# Editing a minibinder against a Ferrimonas antitoxin domain

The target, from the antitoxin Xre/MbcA/ParS-like toxin-binding domain-containing protein of Ferrimonas marina: MGMAQQQAAVGVLERWGLPPAKAAEVSQGVAEGALGREQRAALILQIDSHLADLFENPDNRFGFMAMPNHNPFFEGRSPLSVISSGLDEDLEGVARRIATLAGQGSGLW

The starting minibinder, 88 residues long: SEDERKLEEALEALKKLVEAIEASAGIRLPPEVLMQAFIDLLEIQVKLEKARRDWGLSEEDKRRIDAGVATIKEYRVVLERRLDAHYQ

Here is the predicted structure of the unmutated complex.
């Protein structure tokens, strides 16, 4: 279960545009992060699931992750560049923001 | 009230965004501009649906929200179609 989920998350990161080595690094996160690899994989897959709810065309899902986003949280960075830090708070922040756009969060106001 | 002010702001933002989308019809905008407009529509939709669900609004305000959400859904389709042209 954990291995398959982790492999799926790496695949998602690659489809969003990360080179394979970088996708593996981002899936793992920085050393000593509070989130484990299974938890990080779950967040990545959750983001992908929410993107599928927002966009029928997968190319728009990839575009959302890769394009500059000028909303306050992203400040002109792409969502993919934010999660590429490998920091837990960056991945959690992106996941939370996208969940909110998909109607699952409480905090746009 | 604060709730009424927020509702009016969201509906005005929607009006302005729709006007901009219509004014750009036939203009080839950068895909990141189209994506940002799509995201802005999503934010307005989430706000309106939350207000409709959680606020004690008049029937008139509920109808305004329903019309606004329907408009948002229409223009989200429009923008996704324009975005599709860029990903060929």
């Amino acid at each position: 279960m954990g291995m398959a989920q982790q492999q799926a998350a790496v695949g998602v990161l690659e489809r969003w545009g990360l080179p394979p080595a970088k996708a593996a690094e981002v899936s793992q996160g920085v050393a000593e992060g509070a989130l484990g690899r299974e938890q990080r994989a779950a967040l990545i897959l959750q983001i992908d699931s929410h993107l599928a709810d927002l966009f029928e065309n997968p190319d728009n899902r990839f575009g959302f992750m890769a394009m500059p986003n000028h909303n306050p949280f992203f400040e002109g960075r792409s969502p993919l560049s934010v999660i590429s830090s490998g920091l837990d708070e960056d991945l959690e922040g992106v996941a939370r923001r996208i969940a909110t756009l998909a109607g699952q969060g409480s905090g746009l106001w | 009230s604060e709730d009424e002010r927020k509702l009016e702001e969201a509906l005005e933002a929607l009006k302005k965004l729709v006007e901009a989308i219509e004014a750009s019809a036939g203009i080839r905008l950068p895909p990141e501009v189209l994506m940002q407009a799509f995201i802005d529509l999503l934010e307005i939709q989430v706000k309106l649906e939350k207000a409709r669900r959680d606020w004690g609004l008049s029937e008139e305000d509920k109808r305004r929200i329903d019309a606004g959400v329907a408009t948002i859904k229409e223009y989200r389709v429009v923008l996704e179609r324009r975005l599709d042209a860029h990903y060929q």

The binder's second helix lies across a largely hydrophobic target surface that includes L54, F55, F64, M67, L101, L108 and W109. Its third helix meets the target's polar stretch of E56, N57, D59 and N60. All structures and binding effects here are inferred by computation, not observed.

Each round edits the binder and compares it with the baseline, the best design so far.

## Round 1

What follows from P to G at position 31, K to Q at 50 and L to F at 83? Predicted binding is weaker, so the baseline stands. Q50 reaches target W109 and F83 reaches target M67, but G31 nearly loses its hold on M67. Glycine's flexibility may also unsettle the second helix.

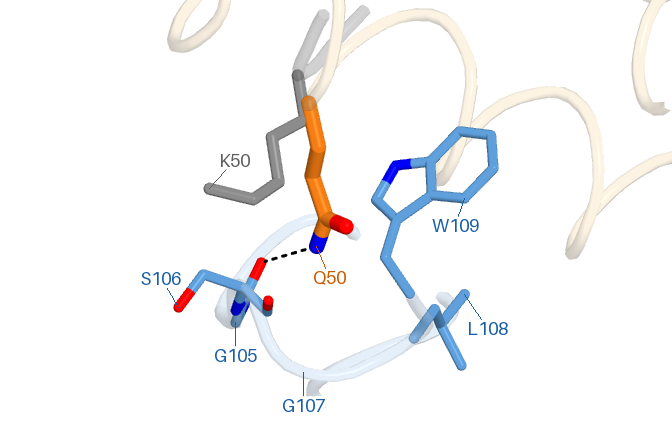
K to Q at position 50 near target S106 and W109, with the old side chain gray, the new one orange and target residues blue. The close-ups each come from a single predicted structure, whose polar contacts are dashed; the text goes by what most predictions agree on, which may be fewer bonds.

## Round 2

How do V to R at position 46 and K to Y at 50 fare? Predicted binding is improved, and this becomes the baseline. V46 packed against target L101 and L108; R46 packs against L101 and G103 and hydrogen-bonds to the L101 backbone. K50 only grazed target S106, whereas Y50 rests on S106, G107 and W109. Arginine's long reach and tyrosine's broad ring may both help.

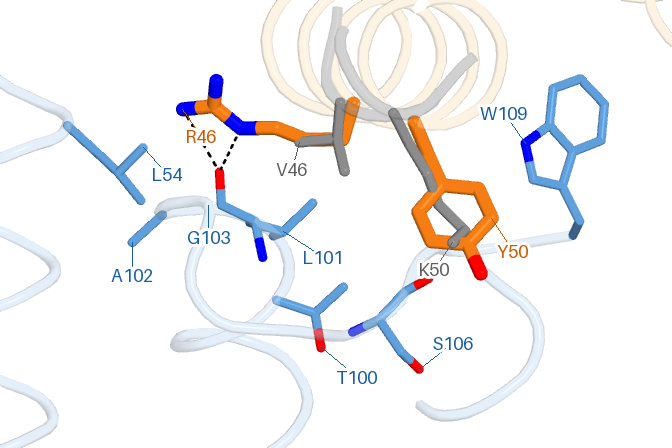
V to R at position 46 and K to Y at 50, near target L101, G103, S106 and W109.

## Round 3

What about E to I at position 32 with M to T at 35? The design is far less likely to bind, by the model, and is dropped. E32 touched target M67, while M35 lay among target F55, N60, G63, F64 and M67. The edited binder cannot be placed reliably, so its contacts are unknown. Short, polar threonine plausibly underfills methionine's space.

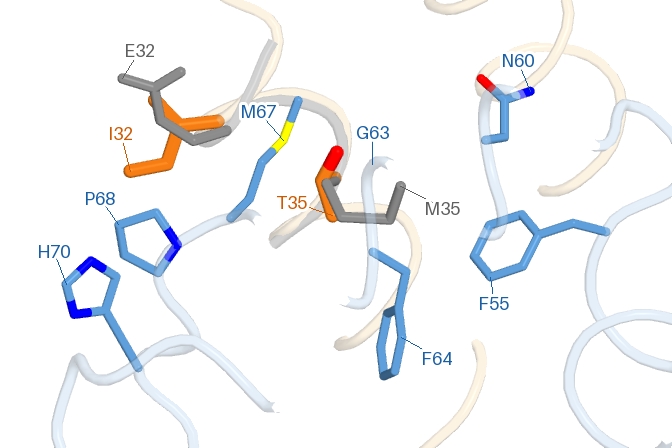
M to T at position 35 and E to I at 32, near target F55, F64 and M67.

## Round 4

What comes of K to S at position 6 and Y to Q at 87? Predicted binding is reduced, and neither edit is kept. In the first helix, S6 loses lysine's contact with target W109. In the third, Q87 still hydrogen-bonds to target N60 but lacks tyrosine's packing there and its bond to the target's D59 backbone.

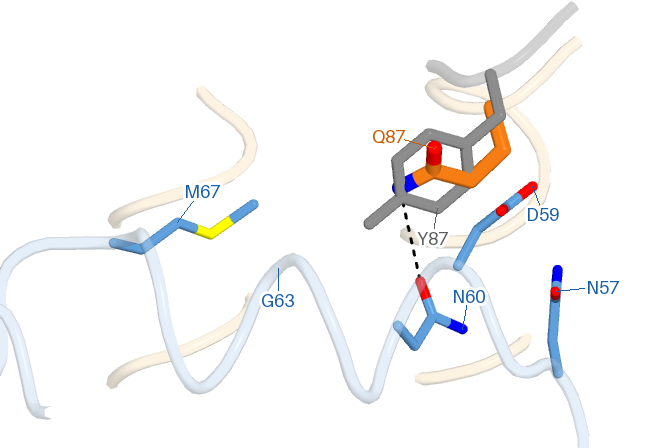
Y to Q at position 87, near target D59 and N60.

## Round 5

How does the binder respond to I to V at position 27, P to A at 31 and E to V at 43? Predicted binding is stronger, and all three enter the baseline. Loop position 27 makes no lasting contact, and A31 touches target M67 as proline did. V43 gives up a hydrogen bond to target N71 and a salt bridge with target R97, keeping contact with L108. A small nonpolar group may suit that leucine's surroundings better than a charge.

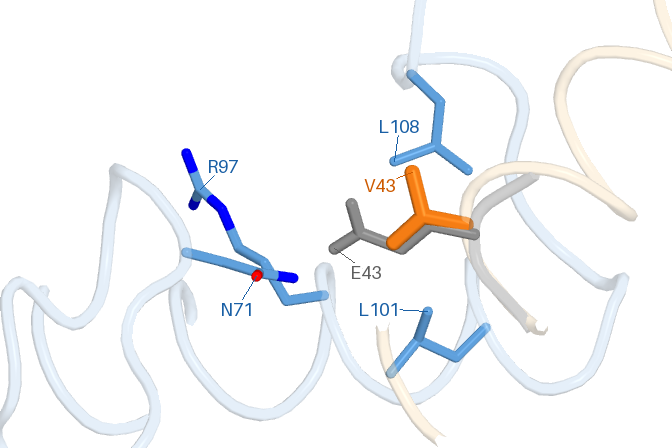
E to V at position 43, near target N71, R97, L101 and L108.

## Round 6

What happens with D to N at position 40, W to F at 55 and D to Q at 61? Predicted binding is essentially unchanged, and the baseline stays. Position 40 still just brushes target N71, and 61 remains out of contact. The binder's F55 packs against target W109 as tryptophan did, suggesting that a smaller ring can serve in this loop.

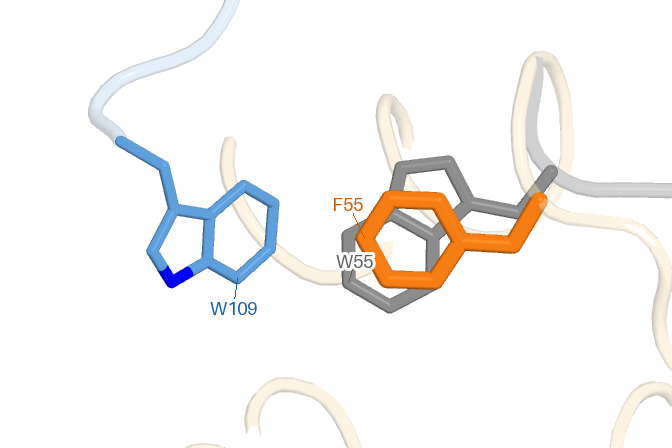
W to F at position 55, beside target W109.

## Round 7

What if V to I at position 27, V to E at 43 and Y to K at 50 restore three starting residues? The result is inferior by the score and is set aside. Position 27 stays out of contact. E43 regains its bond to target N71 but not the salt bridge, and K50 touches target S106 without reaching W109. An unpaired charge and a missing ring could each contribute.

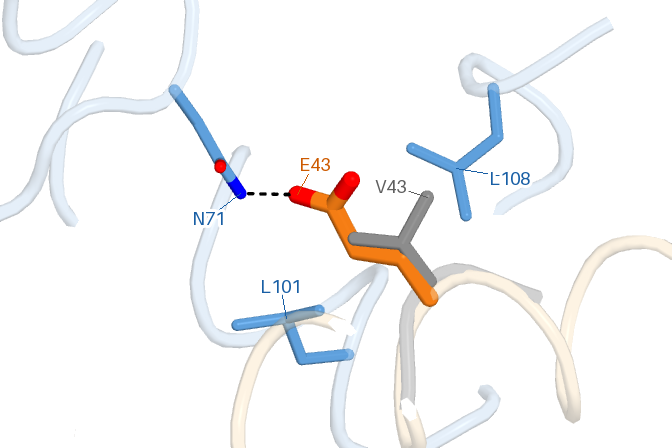
V to E at position 43, near target N71, L101 and L108.

## Round 8

Where do A to R at position 51 and Y to T at 87 lead? The design is less likely to bind, by the model, so the baseline holds. R51 loses alanine's faint contact with target W109. T87 still touches target D59 but forms neither of tyrosine's hydrogen bonds, probably because it is too short.

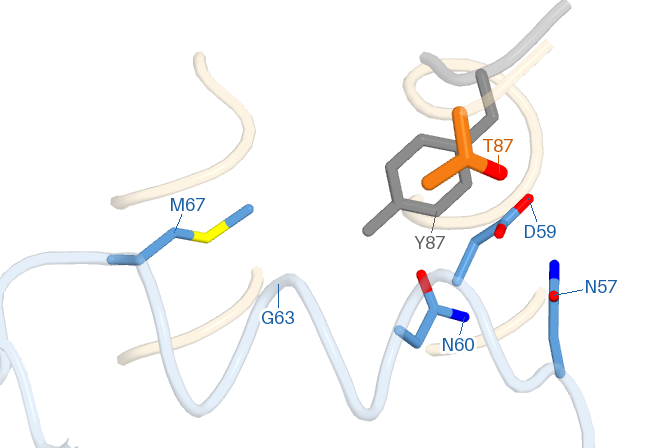
Y to T at position 87, near target D59 and N60.

## Round 9

What is the effect of D to E at position 3 and V to I at 69? Predicted binding stays about level, and the edits are not adopted. Both preserve the side chain's character, in the first and third helices respectively, and neither position has a lasting target contact before or after.

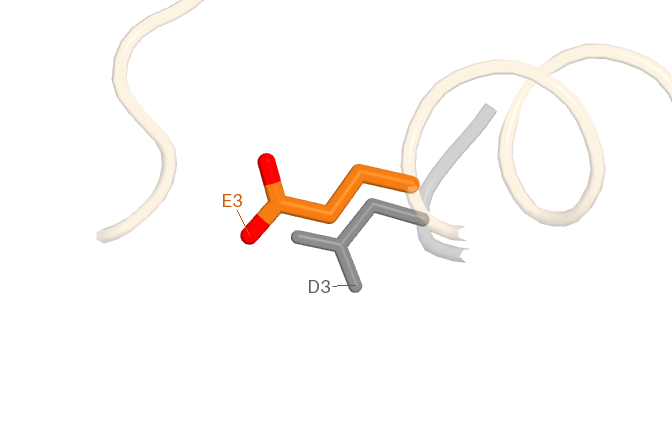
D to E at position 3, with no target residue close enough to draw.

## Round 10

How do E to Y at position 32, I to L at 39 and Y to N at 50 turn out? Predicted binding is much weaker, and the baseline remains. Y32 and L39 keep their respective target partners, M67 and F64. N50 gains a hydrogen bond to the target's G105 backbone but leaves W109. Losing the ring may matter, though these contacts do not explain so large a drop.

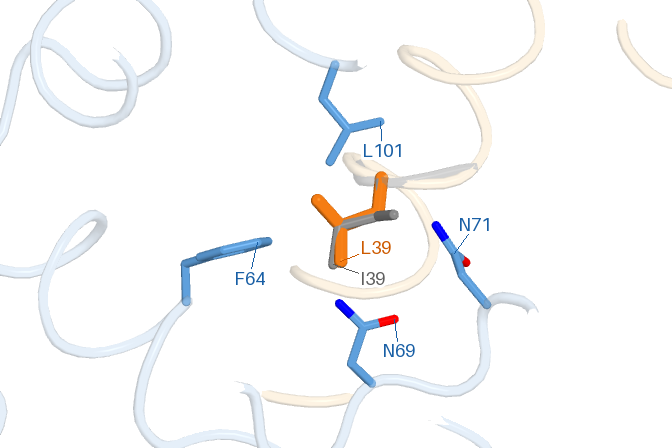
I to L at position 39, near target F64 and L101.

## Round 11

What do A to V at position 31, V to M at 43 and R to E at 46 bring? The design is far inferior by the score and is discarded. V31 still meets target M67, and M43 adds contact with target N71. E46 keeps target L108 but loses L101 and G103. Unlike arginine, a carboxylate cannot donate a hydrogen bond to a backbone carbonyl, which may account for part of the decline.

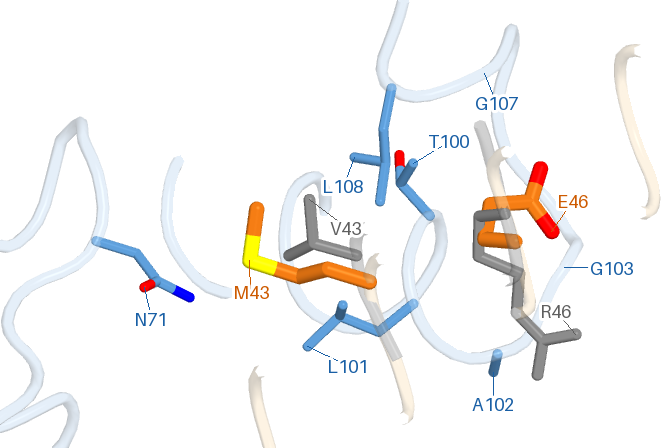
R to E at position 46 and V to M at 43, near target N71, L101, G103 and L108.

## Round 12

What results from E to R at position 32, L to M at 48 and D to E at 84? Predicted binding is greatly reduced, leaving the baseline in place. R32 only skims target M67 and P68, and position 48 remains marginal to target W109. D84 hydrogen-bonded to both target N57 and N60; E84 keeps only N57. Its extra carbon may spoil that fit, though the charge reversal at 32 is also a suspect.

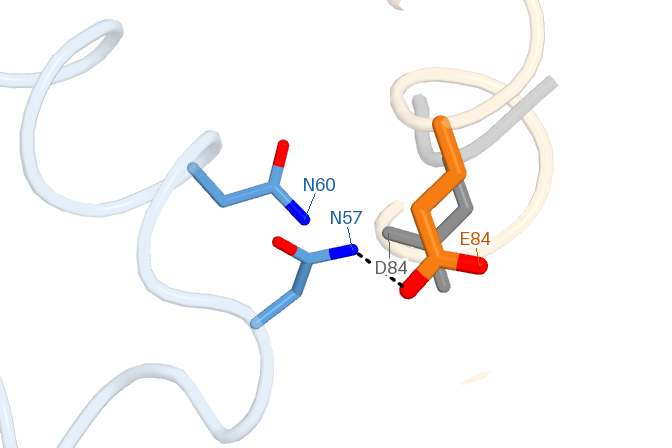
D to E at position 84, beside target N57 and N60.

## Round 13

What about Q to Y at position 36, F to L at 38 and K to Y at 47? The binder is much less likely to bind, by the model, and no edit is retained. Y36 trades hydrogen bonds with the target's H70 backbone and N71 for one with its P68 backbone. L38 still meets target F55. Y47 loses the packing against target L108 and W109 and the backbone bond to W109, so the second helix appears to slip in two places.

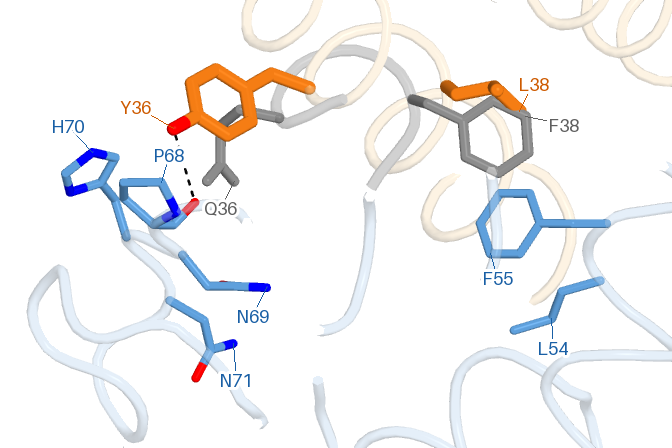
Q to Y at position 36 and F to L at 38, near target F55, P68, H70 and N71.

## Round 14

How do I to T at position 39, K to W at 47 and Y to L at 87 compare? They give weaker predicted binding and are not kept. T39 retains target F64 and adds L101, but W47 only grazes target G107 and L108, losing W109. L87 packs against target D59, N60 and M67, yet its hydrocarbon side chain cannot replace tyrosine's hydrogen bonds.

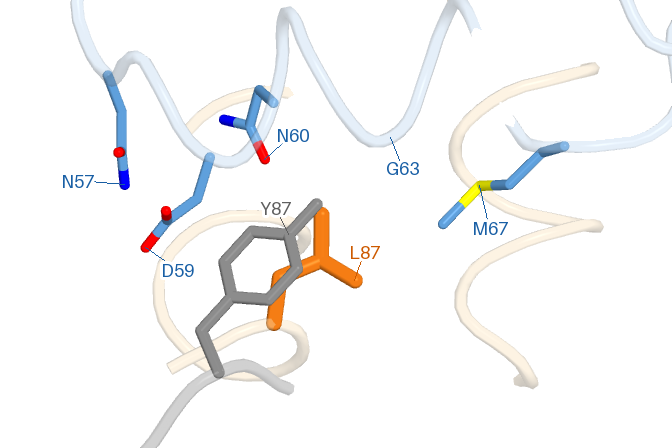
Y to L at position 87, near target D59, N60 and M67.

## Round 15

What follows from Q to E at position 36, L to A at 42 and A to G at 51? The design is inferior by the score, so the baseline stands. E36 loses hold of target H70 and N71, perhaps because it lacks glutamine's hydrogen-bond donor. The shorter A42 keeps target L101 but no longer reaches L54, and G51 loses a slight touch on target W109.

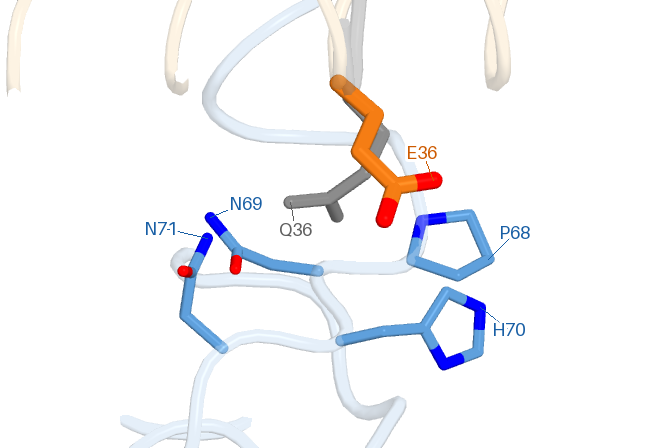
Q to E at position 36, near target H70 and N71.

## Round 16

What happens with M to V at position 35 and F to M at 38? Predicted binding is far weaker, and both edits are dropped. M38 still touches target F55. V35 keeps target F64 and M67 but loses F55, N60 and G63. As with threonine in round 3, a short, branched side chain seems unable to fill this space.

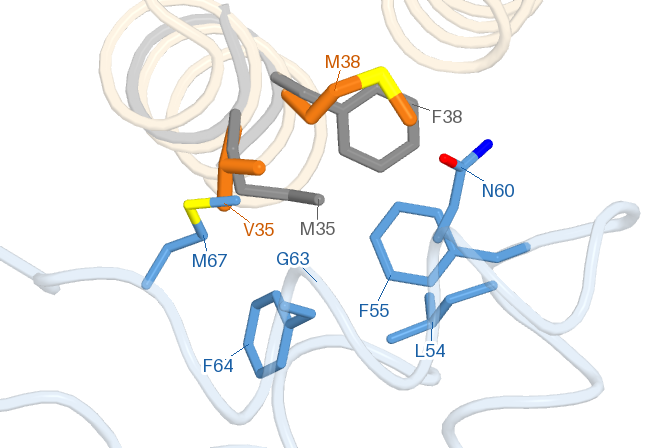
M to V at position 35 and F to M at 38, near target F55, N60, G63 and F64.

## Round 17

Where do L to K at position 42 and E to K at 80 leave the design? It is far less likely to bind, by the model, and the baseline stays. L42 packed against target L54 and L101, and E80 hydrogen-bonded to the target's E56 backbone. No dependable binding arrangement emerges after the edits. Burying a charge between leucines could be costly, as could losing the acidic hydrogen-bond acceptor.

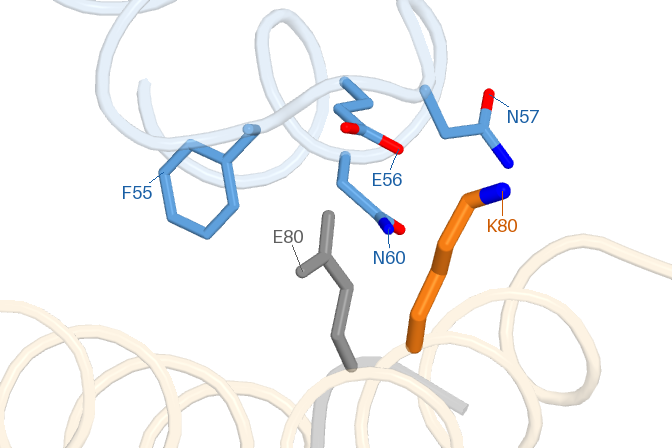
E to K at position 80, near target F55, E56, N57 and N60.

## Round 18

What comes of E to R at position 32, Y to K at 50 and W to F at 55? Predicted binding is reduced, and the edits are set aside. R32 touches target P68 as well as M67, but the binder's K50 and F55 make no lasting contact. Since phenylalanine was tolerated in round 6, it may need Y50 nearby to stay against target W109.

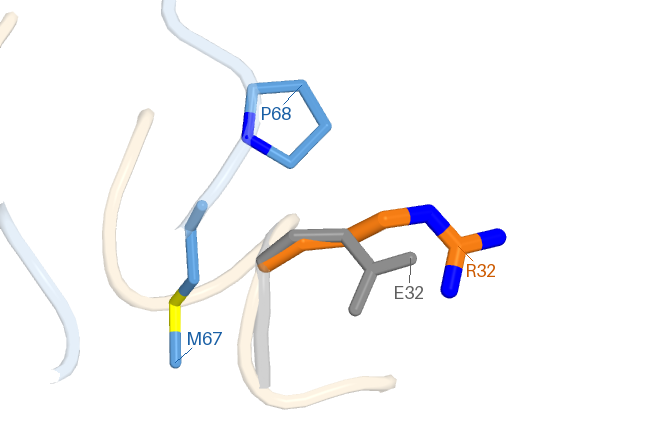
E to R at position 32, beside target M67 and P68.

## Round 19

How do K to L at position 6 and E to Q at 32 fare? The design is inferior by the score, and the baseline holds. Q32 keeps target M67 and adds P68, while L6 loses target W109, as serine did. The binder's V43 and R46 also lose contact with target L108, suggesting a looser fit at that end.

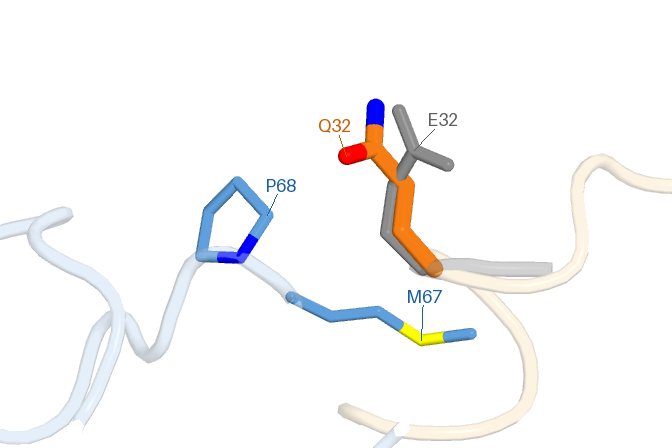
E to Q at position 32, beside target M67 and P68.

## What this target wants

The best design comes from round 5. It carries V27, A31, V43, R46 and Y50, and its predicted binding is far stronger than at the start, with a confidently modelled interface.

Its sequence: SEDERKLEEALEALKKLVEAIEASAGVRLPAEVLMQAFIDLLVIQRKLEYARRDWGLSEEDKRRIDAGVATIKEYRVVLERRLDAHYQ

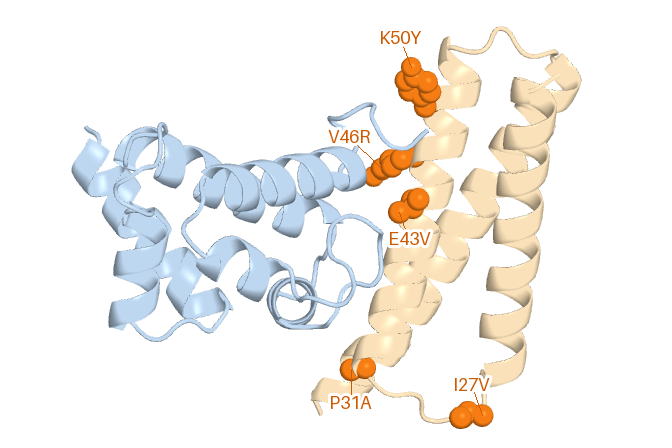
The whole final complex, with the target pale blue, the binder pale orange and side chains that differ from the start as orange spheres.

Every round combines edits, so preferences at single positions are inferences. Along the binder's second helix, the predictions favor a long, flexible methionine at 35, supported by hydrophobic F38, I39 and L42, and a small nonpolar residue at 43. Near the target's C-terminal end, they favor arginine at 46 to bond with the backbone and tyrosine at 50 to cover W109. The binder's K6, K47 and an aromatic ring at 55 also gather around that tryptophan.

At the polar edges, the predictions favor the binder's Q36 for target H70 and N71, and its E80, D84 and Y87 for the target stretch from E56 to N60. They also favor keeping the binder's E32, although its contacts do not show why.

The predictions argue against short, branched residues at 35, charge or shortening at 42, acids at 43 and 46, large rings at 47, and giving up either tyrosine at 50 or 87.